Mutations in a minibinder designed against a VapC family toxin

The target was a type II toxin-antitoxin system VapC family toxin from Rhodobacterales.

Target sequence: MASESFLWDTCVIYRWFNPSPVEYKDHIKAFLKDAEEKKVEIFVSTISLAEIGPSKMGKSGLSPRQVLSSMSKALVFVDTTPDIMSLAGHLRDQTYRHAEGPDDKAASRLLSLGDSIHLATAVALREEYGVQNLSFHTFDEGKRKDSEIGKKTVPMIGFQNWCRDCQDDEEVRRVMDLSRNKPVHPSCPLP

Starting binder sequence: MKVSRTAYVHFRNKETDIRSASSVPVVEDADDPLSDEEITEIVLRRFANTPLEPLRITVAPQSQ

This is the structural model for those sequences.
Amino acid sequence: MASESFLWDTCVIYRWFNPSPVEYKDHIKAFLKDAEEKKVEIFVSTISLAEIGPSKMGKSGLSPRQVLSSMSKALVFVDTTPDIMSLAGHLRDQTYRHAEGPDDKAASRLLSLGDSIHLATAVALREEYGVQNLSFHTFDEGKRKDSEIGKKTVPMIGFQNWCRDCQDDEEVRRVMDLSRNKPVHPSCPLP
Amino acid sequence: MKVSRTAYVHFRNKETDIRSASSVPVVEDADDPLSDEEITEIVLRRFANTPLEPLRITVAPQSQ
């Protein structure tokens, strides 16, 4: 069986290092152990190091360098390239409205810069680096809060449901079939 | 004419044990392009005296 590979969103790293929430920490630990033992590969875009700030790491206060050092046995850090950044820009330039949402431009959301780079990194991993069997791990499933002012970003889980107006775009299609899940490890009970 | 060809390389830093994936440009003549094997050897030599150990190299096709 071909080994599995995962691209981790920055929020997975935050979940590992912050004291709460505790849900999924056992799963993250199991994936890190598997990666350290070379049973799986876990990729992280170097943009995640730019997204990590000491004030955002809870009480740990870890710097990006300390994150690199503490996780070096488990993670593979993927550099950005002009091609990754160009694709990210293209993906950001699309209109994202929910398939079941109103016919109203005001209902559109933006693909965040970080998410666009993560998705473009997944494309590069699959198409340029030859990574097979790649899934994207994230906790970003989006919450539909009735009163949520300024909720302007497309969630990563269910992303394909936001491609109503762009699903025929050549570049968007390269990211629509990417498997996207919370990190659920088979050795751990479902949270 | 000189053109750039890309190798996509998985690295391990021998000093820190950090693994990474990066693109590495290799210059070739458009009229006499390098084989994948020649590009692989260039990448291996380029990093031989550095902390970065190439573990896997994927050579992009020649760009038009």
């Amino acid at each position: 069986m071909a080994s599995e590979s995962f691209l981790w969103d920055t929020c997975v790293i935050y979940r590992w290092f912050n004291p709460s929430p505790v849900e999924y920490k056992d799963h993250i630990k199991a994936f890190l152990k598997d990666a350290e033992e070379k049973k799986v590969e876990i990729f992280v875009s170097t943009i995640s190091l730019a997204e990590i700030g000491p004030s955002k790491m809870g009480k740990s206060g870890l710097s990006p360098r300390q994150v690199l050092s503490s996780m070096s046995k488990a993670l593979v850090f993927v550099d950005t390239t002009p091609d990754i950044m160009s694709l990210a820009g293209h993906l950001r330039d699309q209109t994202y409205r929910h398939a079941e949402g109103p016919d109203d431009k005001a209902a559109s959301r933006l693909l965040s810069l970080g998410d666009s780079i993560h998705l473009a990194t997944a494309v590069a991993l699959r198409e340029e680096y030859g990574v097979q069997n790649l899934s994207f791990h994230t906790f970003d499933e989006g919450k539909r809060k009735d009163s949520e002012i300024g909720k302007k970003t497309v969630p990563m889980i269910g992303f394909q449901n936001w491609c109503r107006d762009c699903q025929d775009d050549e570049e968007v299609r390269r990211v629509m079939d990417l498997s996207r899940n919370k990190p659920v490890h088979p050795s751990c009970p479902l949270p | 004419m000189k053109v750039s060809r890309t190798a996509y390389v998985h690295f391990r830093n021998k000093e820190t044990d950090i693994r990474s994936a990066s693109s590495v440009p290799v210059v070739e003549d458009a009229d006499d392009p390098l084989s994948d094997e020649e590009i692989t050897e260039i990448v291996l030599r380029r990093f031989a005296n550095t902390p970065l150990e190439p573990l896997r190299i994927t050579v992009a096709p020649q760009s038009q």

All structures and effects on binding described here were computed predictions, and none was measured.

Candidate 1 introduced Thr16Leu in a binder loop and Arg56Thr in its third strand. Neither original residue had definable contacts, because the starting design could not be placed reliably on the target. The predicted interface was worse than that of the starting design, which remained the parent. The variant also lacked a dependable placement, leaving no contacts to explain the difference.

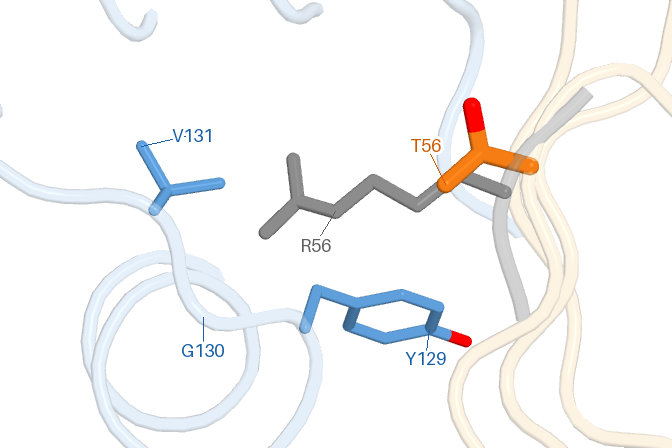
Binder Arg56Thr near target Tyr129, Gly130 and Val131, with the old side chain in gray, the new one in orange and target residues in blue. Dashes in these pictures mark polar contacts in a single prediction; the text counts only contacts that most of the models share.

Candidate 2 made Ser20Thr and Ala21Leu in the second strand of the still unplaced parent. It performed better against the target in the prediction and became the parent. Thr20 rested on target Phe77, while Leu21 lay against target Phe43, Val76, Val78 and Tyr129 and formed backbone hydrogen bonds with Phe77 and Asp79. The binder strand thus paired with a target strand, probably helped by leucine covering a hydrophobic patch and threonine favoring an extended backbone.

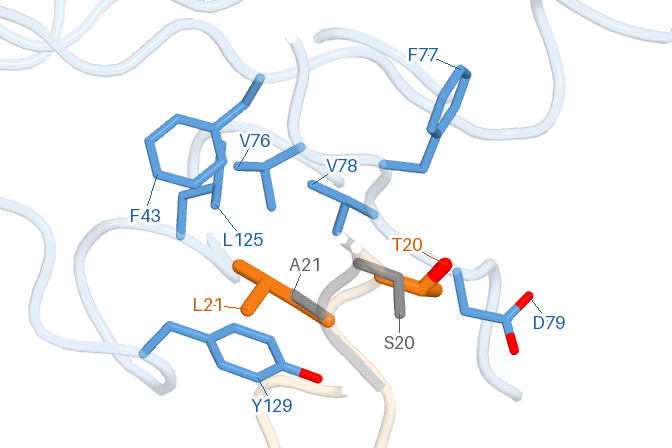
Binder Ala21Leu and Ser20Thr with target Phe43, Val76, Phe77, Val78, Asp79 and Tyr129.

Candidate 3 carried Arg19Leu and Ser22Ile. Arg19 had hydrogen-bonded to the backbone of target Lys73, touched Val76 and paired its own backbone with Phe77; Ser22 had hydrogen-bonded to target Asp79 and, through its backbone, to Tyr129. The variant was predicted to bind much worse and was discarded. It had no well-defined binding mode, possibly because neither aliphatic side chain could supply the hydrogen bonds flanking the paired segment.

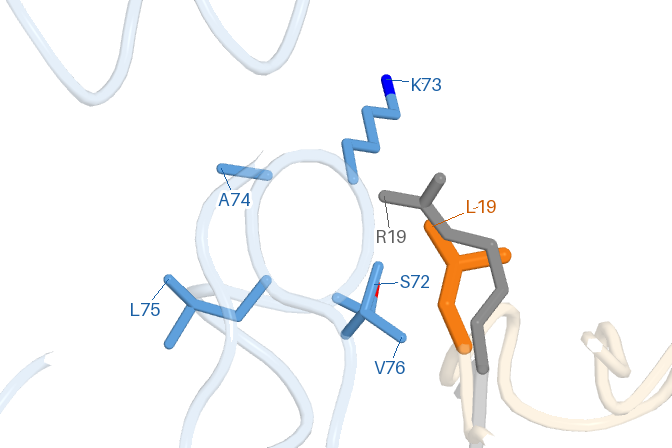
Binder Arg19Leu beside target residues Ser72 to Val76.

Candidate 4 combined Arg56Lys and Thr58Val in the third strand, where Arg56 had grazed target Glu41 and Thr58 had made no lasting contact. The modelled association improved greatly, and this design became the parent. Lys56 only brushed target Tyr129 and Gly130, and Val58 Glu128 and Tyr129. Elsewhere, binder His10 gained a hydrogen bond to the Tyr129 backbone and Ile18 reached target Leu68, while Tyr8 and Arg19 lost hydrogen bonds to target Glu128 and Lys73, respectively. The faint direct contacts hardly explained the gain, which may have reflected a better-seated sheet.

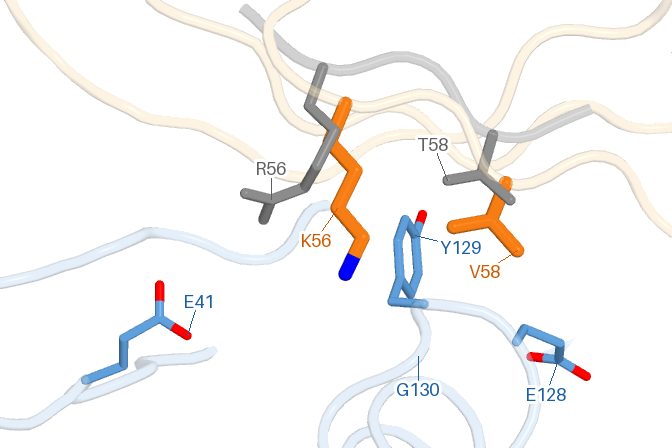
Binder Arg56Lys and Thr58Val with target Glu41, Glu128, Tyr129 and Gly130.

Candidate 5 contained Thr6Lys and Leu21Val. Thr6, in the first strand, had no regular partner, whereas Leu21 had covered target Phe43, Val78 and Tyr129. The computed interface was much poorer than that of the parent, which was retained. Lys6 formed a salt bridge with target Asp83, and Val21 kept the backbone pairing but missed Val78. Binder Arg19 regained its bond to Lys73, but Ser22 and Ser23 lost their backbone bonds to Tyr129. In this background, the shorter side chain may have seated the strand less well.

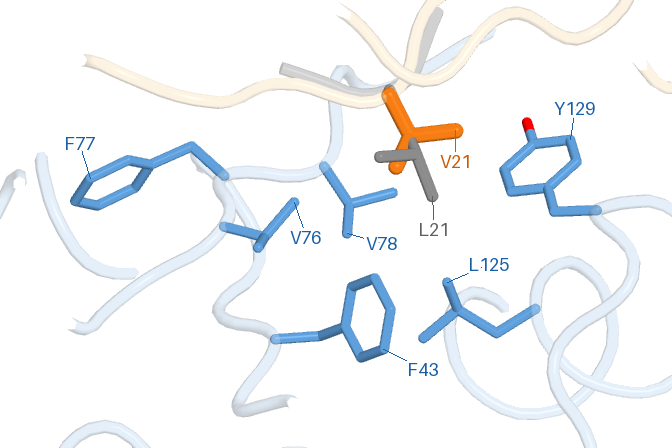
Binder Leu21Val with target Phe43, Val76, Phe77, Val78 and Tyr129.

Candidate 6 introduced His10Gln and Ile18Met. His10 had bonded to the backbone of target Tyr129, and Ile18 had lain against target Leu68 and Phe77. The variant performed far worse than the parent in the model and was dropped. Gln10 touched target Val76 instead, Met18 kept only Phe77, and binder Leu21 lost Val78. New polar contacts, including a salt bridge from binder Lys56 to target Glu41, apparently did not compensate for the altered packing.

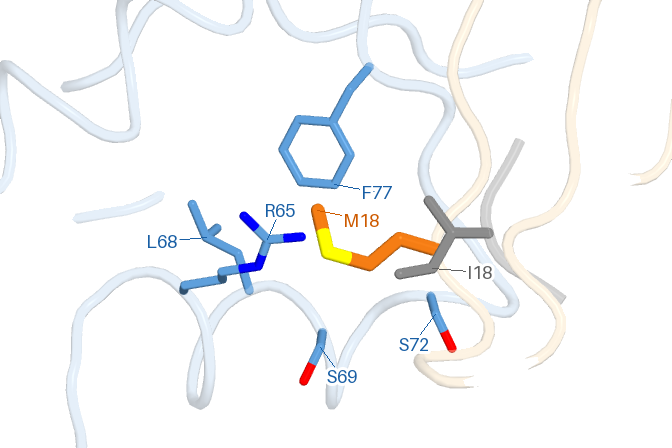
Binder Ile18Met with target Arg65, Leu68, Ser69, Ser72 and Phe77.

Candidate 7 combined Tyr8Leu, Val9Arg, Asp17Glu and Leu21Trp. Tyr8 had rested on target Glu128 and Tyr129, Val9 and Asp17 had marginal contacts with Tyr129 and Ser72, respectively, and Leu21 had occupied the hydrophobic patch. The variant was expected to bind far less well and was not kept. No reliable complex emerged. Tryptophan may have been too bulky for the patch, although the four mutations could not be separated.

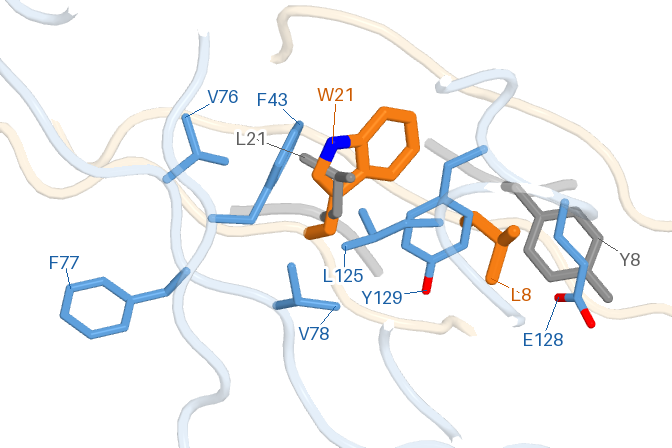
Binder Leu21Trp and Tyr8Leu with target Phe43, Val78, Leu125, Glu128 and Tyr129.

Candidate 8 made Ser22Asp and Ser23Arg. Both serines had backbone hydrogen bonds to target Tyr129, and Ser22 also bonded to target Asp79. The predicted association deteriorated sharply, and the parent stood. The binder no longer had a clear placement. Aspartate, normally unable to donate a hydrogen bond, was likely a poor neighbor for the acidic Asp79, and the long arginine may have added to the disruption.

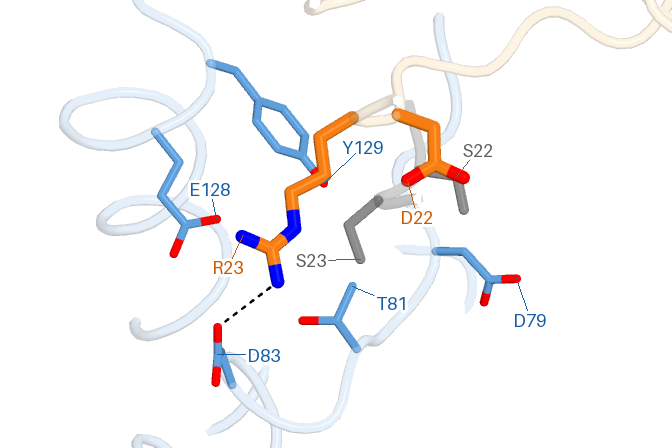
Binder Ser23Arg and Ser22Asp with target Asp79, Thr81, Asp83, Glu128 and Tyr129.

Candidate 9 carried Ser4Thr and Thr20Leu. Ser4 had no persistent contact, and Thr20 had lightly touched target Phe77 and Asp79. The interface was predicted to be worse than the parent's, and neither mutation was adopted. Thr4 remained unengaged. Leu20 pressed more fully on both target residues, but binder His10 and Ser23 lost their hydrogen bonds to Tyr129, suggesting that the extra local packing came with a shift of the sheet.

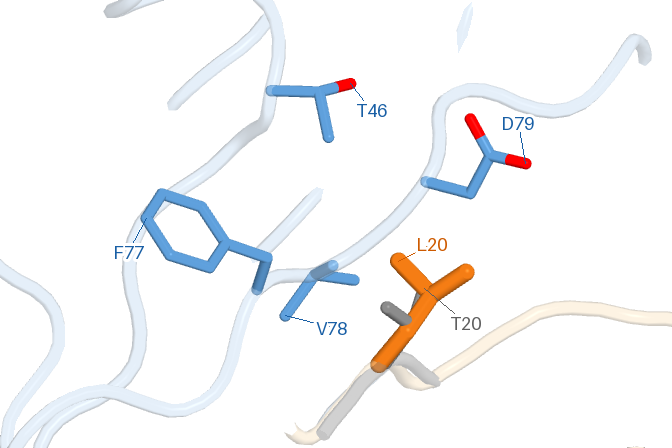
Binder Thr20Leu with target Thr46, Phe77, Val78 and Asp79.

Candidate 10 comprised Tyr8Gln, Asp17Gly, Leu21Gly and Ser22Ala. Tyr8 had contacted target Glu128 and Tyr129, Asp17 had skimmed Ser72, Leu21 had covered the hydrophobic patch, and Ser22 had bonded to Asp79. In the prediction, the variant fared much worse than the parent and was set aside. Its position on the target was unresolved. Plausibly, the flexible glycines weakened the strand while the loss of the leucine side chain and serine hydroxyl removed its anchors.

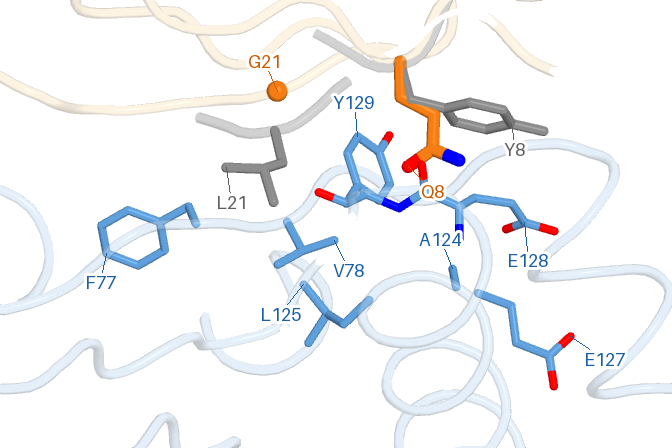
Binder Leu21Gly and Tyr8Gln, laid onto the parent's pose, with target Phe77, Val78, Ala124, Glu128 and Tyr129.

Candidate 11 brought together Thr6Lys, His10Leu, Ile18Trp and Leu21Val. Thr6 had been free, His10 had bonded to the target Tyr129 backbone, Ile18 had touched Leu68 and Phe77, and Leu21 had met Phe43, Val78 and Tyr129. The variant was predicted to bind better and became the parent. Lys6 paired with target Asp83, Leu10 lay on Tyr129, and Val21 contacted Val78 and Tyr129 with its backbone pairing intact. Trp18 spread across target Leu49, Arg65, Leu68, Ser69 and Phe77 and hydrogen-bonded to Ser69. Binder Arg19 gained bonds to the target backbone at Lys73 and Leu75, while Ser22 and Ser23 lost theirs to Tyr129. Because Thr6Lys and Leu21Val alone had fared badly in candidate 5, the rescue lay with Leu10, Trp18 or both, presumably through added nonpolar packing.

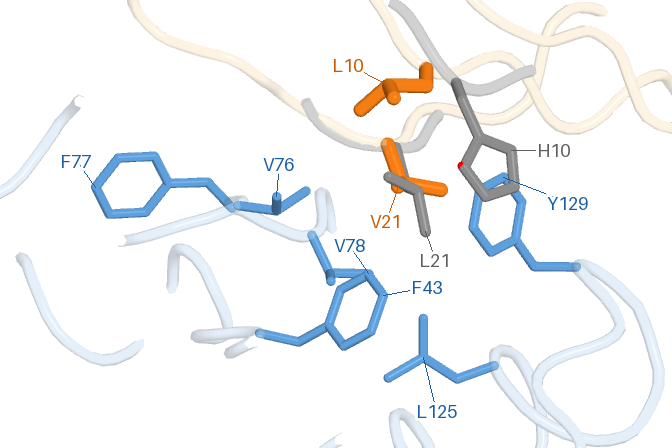
Binder Leu21Val and His10Leu with target Phe43, Val76, Phe77, Val78 and Tyr129.

Candidate 12 introduced Tyr8Val, Trp18Gln and Thr20Ile. Tyr8 had touched target Glu128, Trp18 had spanned the helical surface around Leu68 as well as Phe77, and Thr20 had rested on Phe77. The modelled association held about level, and the parent was kept. Gln18 retained only Phe77, but Val8 added Tyr129, Ile20 added Asp79, and binder Lys6 gained a salt bridge to target Glu128. These gains may have offset the loss; the tryptophan was evidently dispensable in this combination.

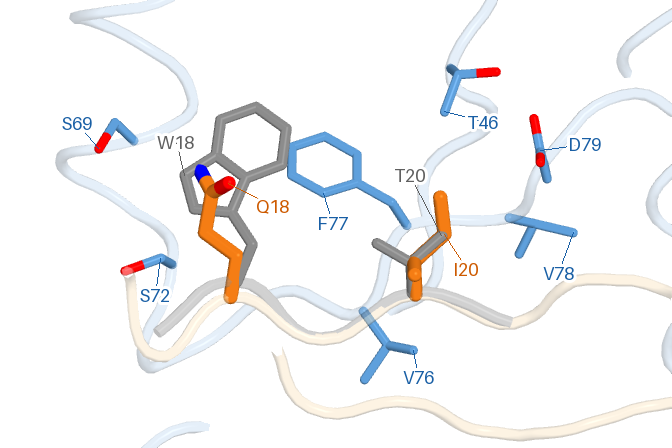
Binder Trp18Gln and Thr20Ile with target Ser69, Ser72, Phe77 and Asp79.

Candidate 13 carried Pro25His in the second strand, Asp36Glu in the helix and Pro51Val in a loop, none at a site of sustained target contact. Its computed interface was better than the parent's, and all three mutations were carried forward. The new residues also stayed clear of the target, but binder Lys6 added a salt bridge to target Glu128, and Tyr8 hydrogen-bonded to Thr81 and met Ala124. The effect was presumably indirect, perhaps a small adjustment of the fold after two prolines were removed.

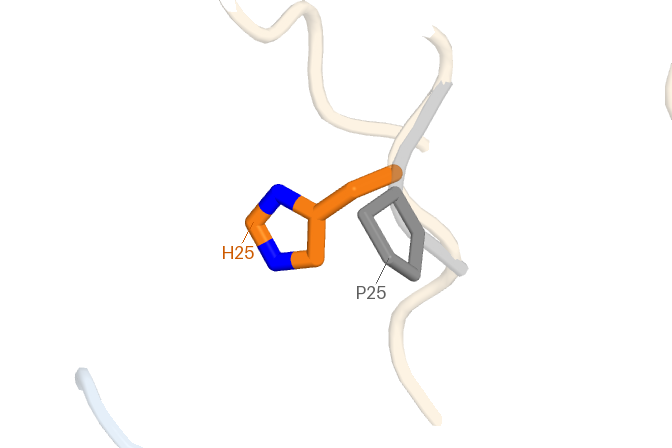
Binder Pro25His, with no target residue close enough to be drawn.

Candidate 14 made Val21Lys and Ser22Pro. Val21 had paired with the target backbone at Phe77 and Asp79 and touched Val78 and Tyr129; Ser22 had bonded to Asp79. The variant was predicted to perform far below the parent and was discarded. No convincing binding mode remained. Lysine would have brought a charge into the hydrophobic patch, and proline, lacking both a hydroxyl and a backbone NH, probably distorted the adjoining strand.

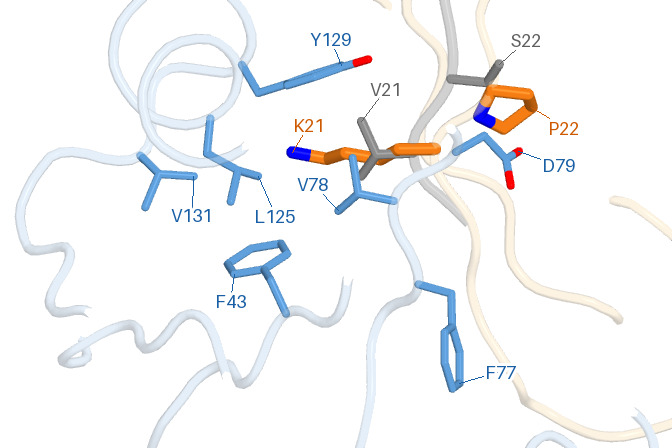
Binder Val21Lys and Ser22Pro with target Phe43, Phe77, Val78, Asp79 and Tyr129.

Candidate 15 combined Lys6Asn and Val58Asn. Lys6 had formed salt bridges with target Asp83 and Glu128, and Val58 had lain against target Tyr129. The variant was expected to bind much worse, so the parent remained. Asn6 had no stable partner, whereas Asn58 still touched Tyr129 and bonded to the Glu128 backbone. Binder Trp18 also lost target Leu68, and Thr20 lost Asp79. Removing the charge pairing was a likely cause, though asparagine's weak strand preference may have contributed.

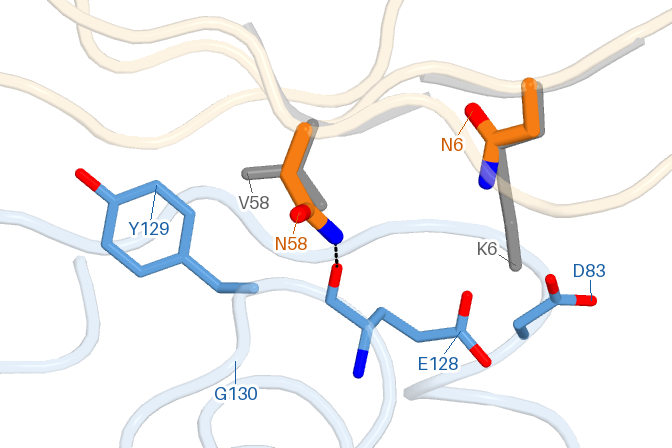
Binder Val58Asn and Lys6Asn with target Asp83, Glu128, Tyr129 and Gly130.

Candidate 16 contained Ser22Asp and Val58Ile, replacing a hydrogen-bond donor to target Asp79 and a residue resting on target Tyr129. The predicted association deteriorated, and the variant was not adopted. Ile58 preserved the Tyr129 contact, while Asp22 sat close to Asp79 without the hydrogen bond. Repulsion between the carboxylates was the likeliest explanation, consistent with candidate 8.

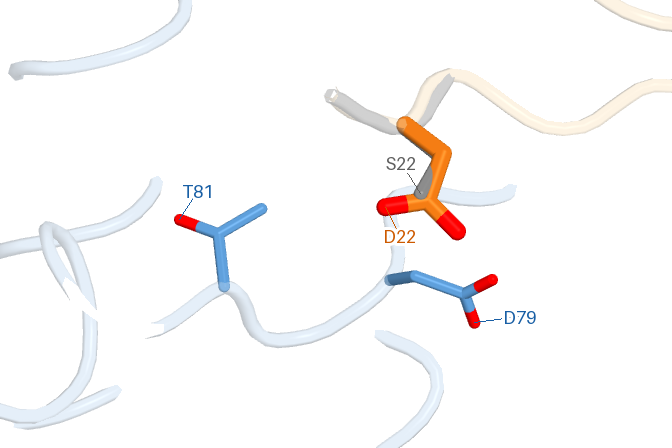
Binder Ser22Asp with target Asp79 and Thr81.

Candidate 17 introduced Thr20Tyr and Ser23Asn. Thr20 had contacted target Phe77 and Asp79, and Ser23 had sat against target Thr81. The modelled interface was far worse than that of the parent, which was retained. Tyr20 kept only Phe77, and Asn23 made just glancing contact with Thr81 and Tyr129. The larger side chains may have fitted poorly where the chains ran close together.

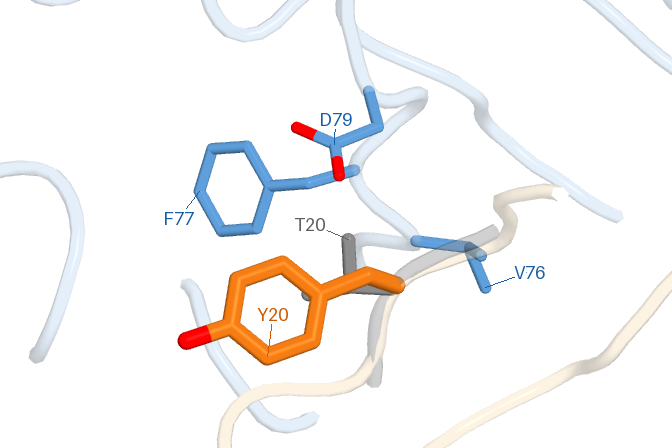
Binder Thr20Tyr with target Val76, Phe77 and Asp79.

Candidate 18 carried Lys6Thr, Thr20Ser and Val21Ala. Lys6 had bridged target Asp83 and Glu128, Thr20 had touched Phe77 and Asp79, and Val21 had met Val78 and Tyr129. The variant performed much worse than the parent in the prediction and was dropped. Like the starting design, whose residues it restored at these positions, it could not be placed reliably, probably because salt bridges and central packing were removed together.

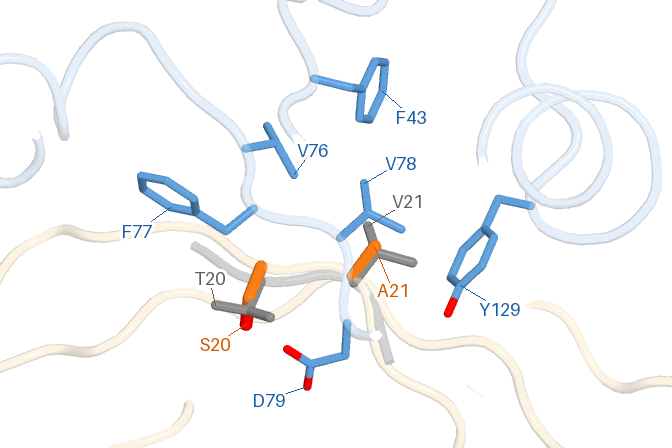
Binder Val21Ala and Thr20Ser with target Phe43, Val76, Phe77, Val78, Asp79 and Tyr129.

The best design overall was candidate 13, which had a confidently modelled interface and was predicted to bind far better than the starting design. Its net mutations were Thr6Lys, His10Leu, Ile18Trp, Ser20Thr, Ala21Val, Pro25His, Asp36Glu, Pro51Val, Arg56Lys and Thr58Val.

Final binder sequence: MKVSRKAYVLFRNKETDWRTVSSVHVVEDADDPLSEEEITEIVLRRFANTVLEPLKIVVAPQSQ

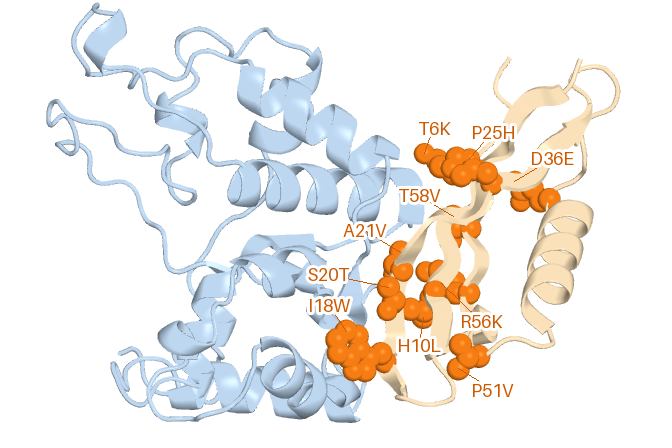
The whole final complex, with the target in pale blue, the binder in pale orange and side chains differing from the start as orange spheres.

The predictions favored a binder strand paired with the target backbone at Phe77 and Asp79, although grouped mutations left most individual preferences tentative. Binder position 21 suited a medium aliphatic residue facing target Val78 and Tyr129: leucine, or valine when accompanied by Leu10 and Trp18. Around it, the models favored Arg19 bonding to the target backbone, a β-branched residue at 20 against target Phe77, Ser22 donating a hydrogen bond to target Asp79, and the small Ser23 beside target Thr81. Binder Trp18 covered the target helix around Leu68, but was replaceable alongside other changes. From the other strands, the favored arrangement set Lys6 against target Asp83 and Glu128, Tyr8 against Thr81, Ala124 and Glu128, and Leu10, Lys56 and Val58 around Tyr129.

The predictions disfavored variants with glycine, alanine, tryptophan or lysine at binder position 21, leucine or tyrosine at 20, or leucine at 19. They also disfavored those that removed Lys6 once its salt bridges had formed, and every variant that replaced Ser22, where an acidic side chain would face the target's own Asp79.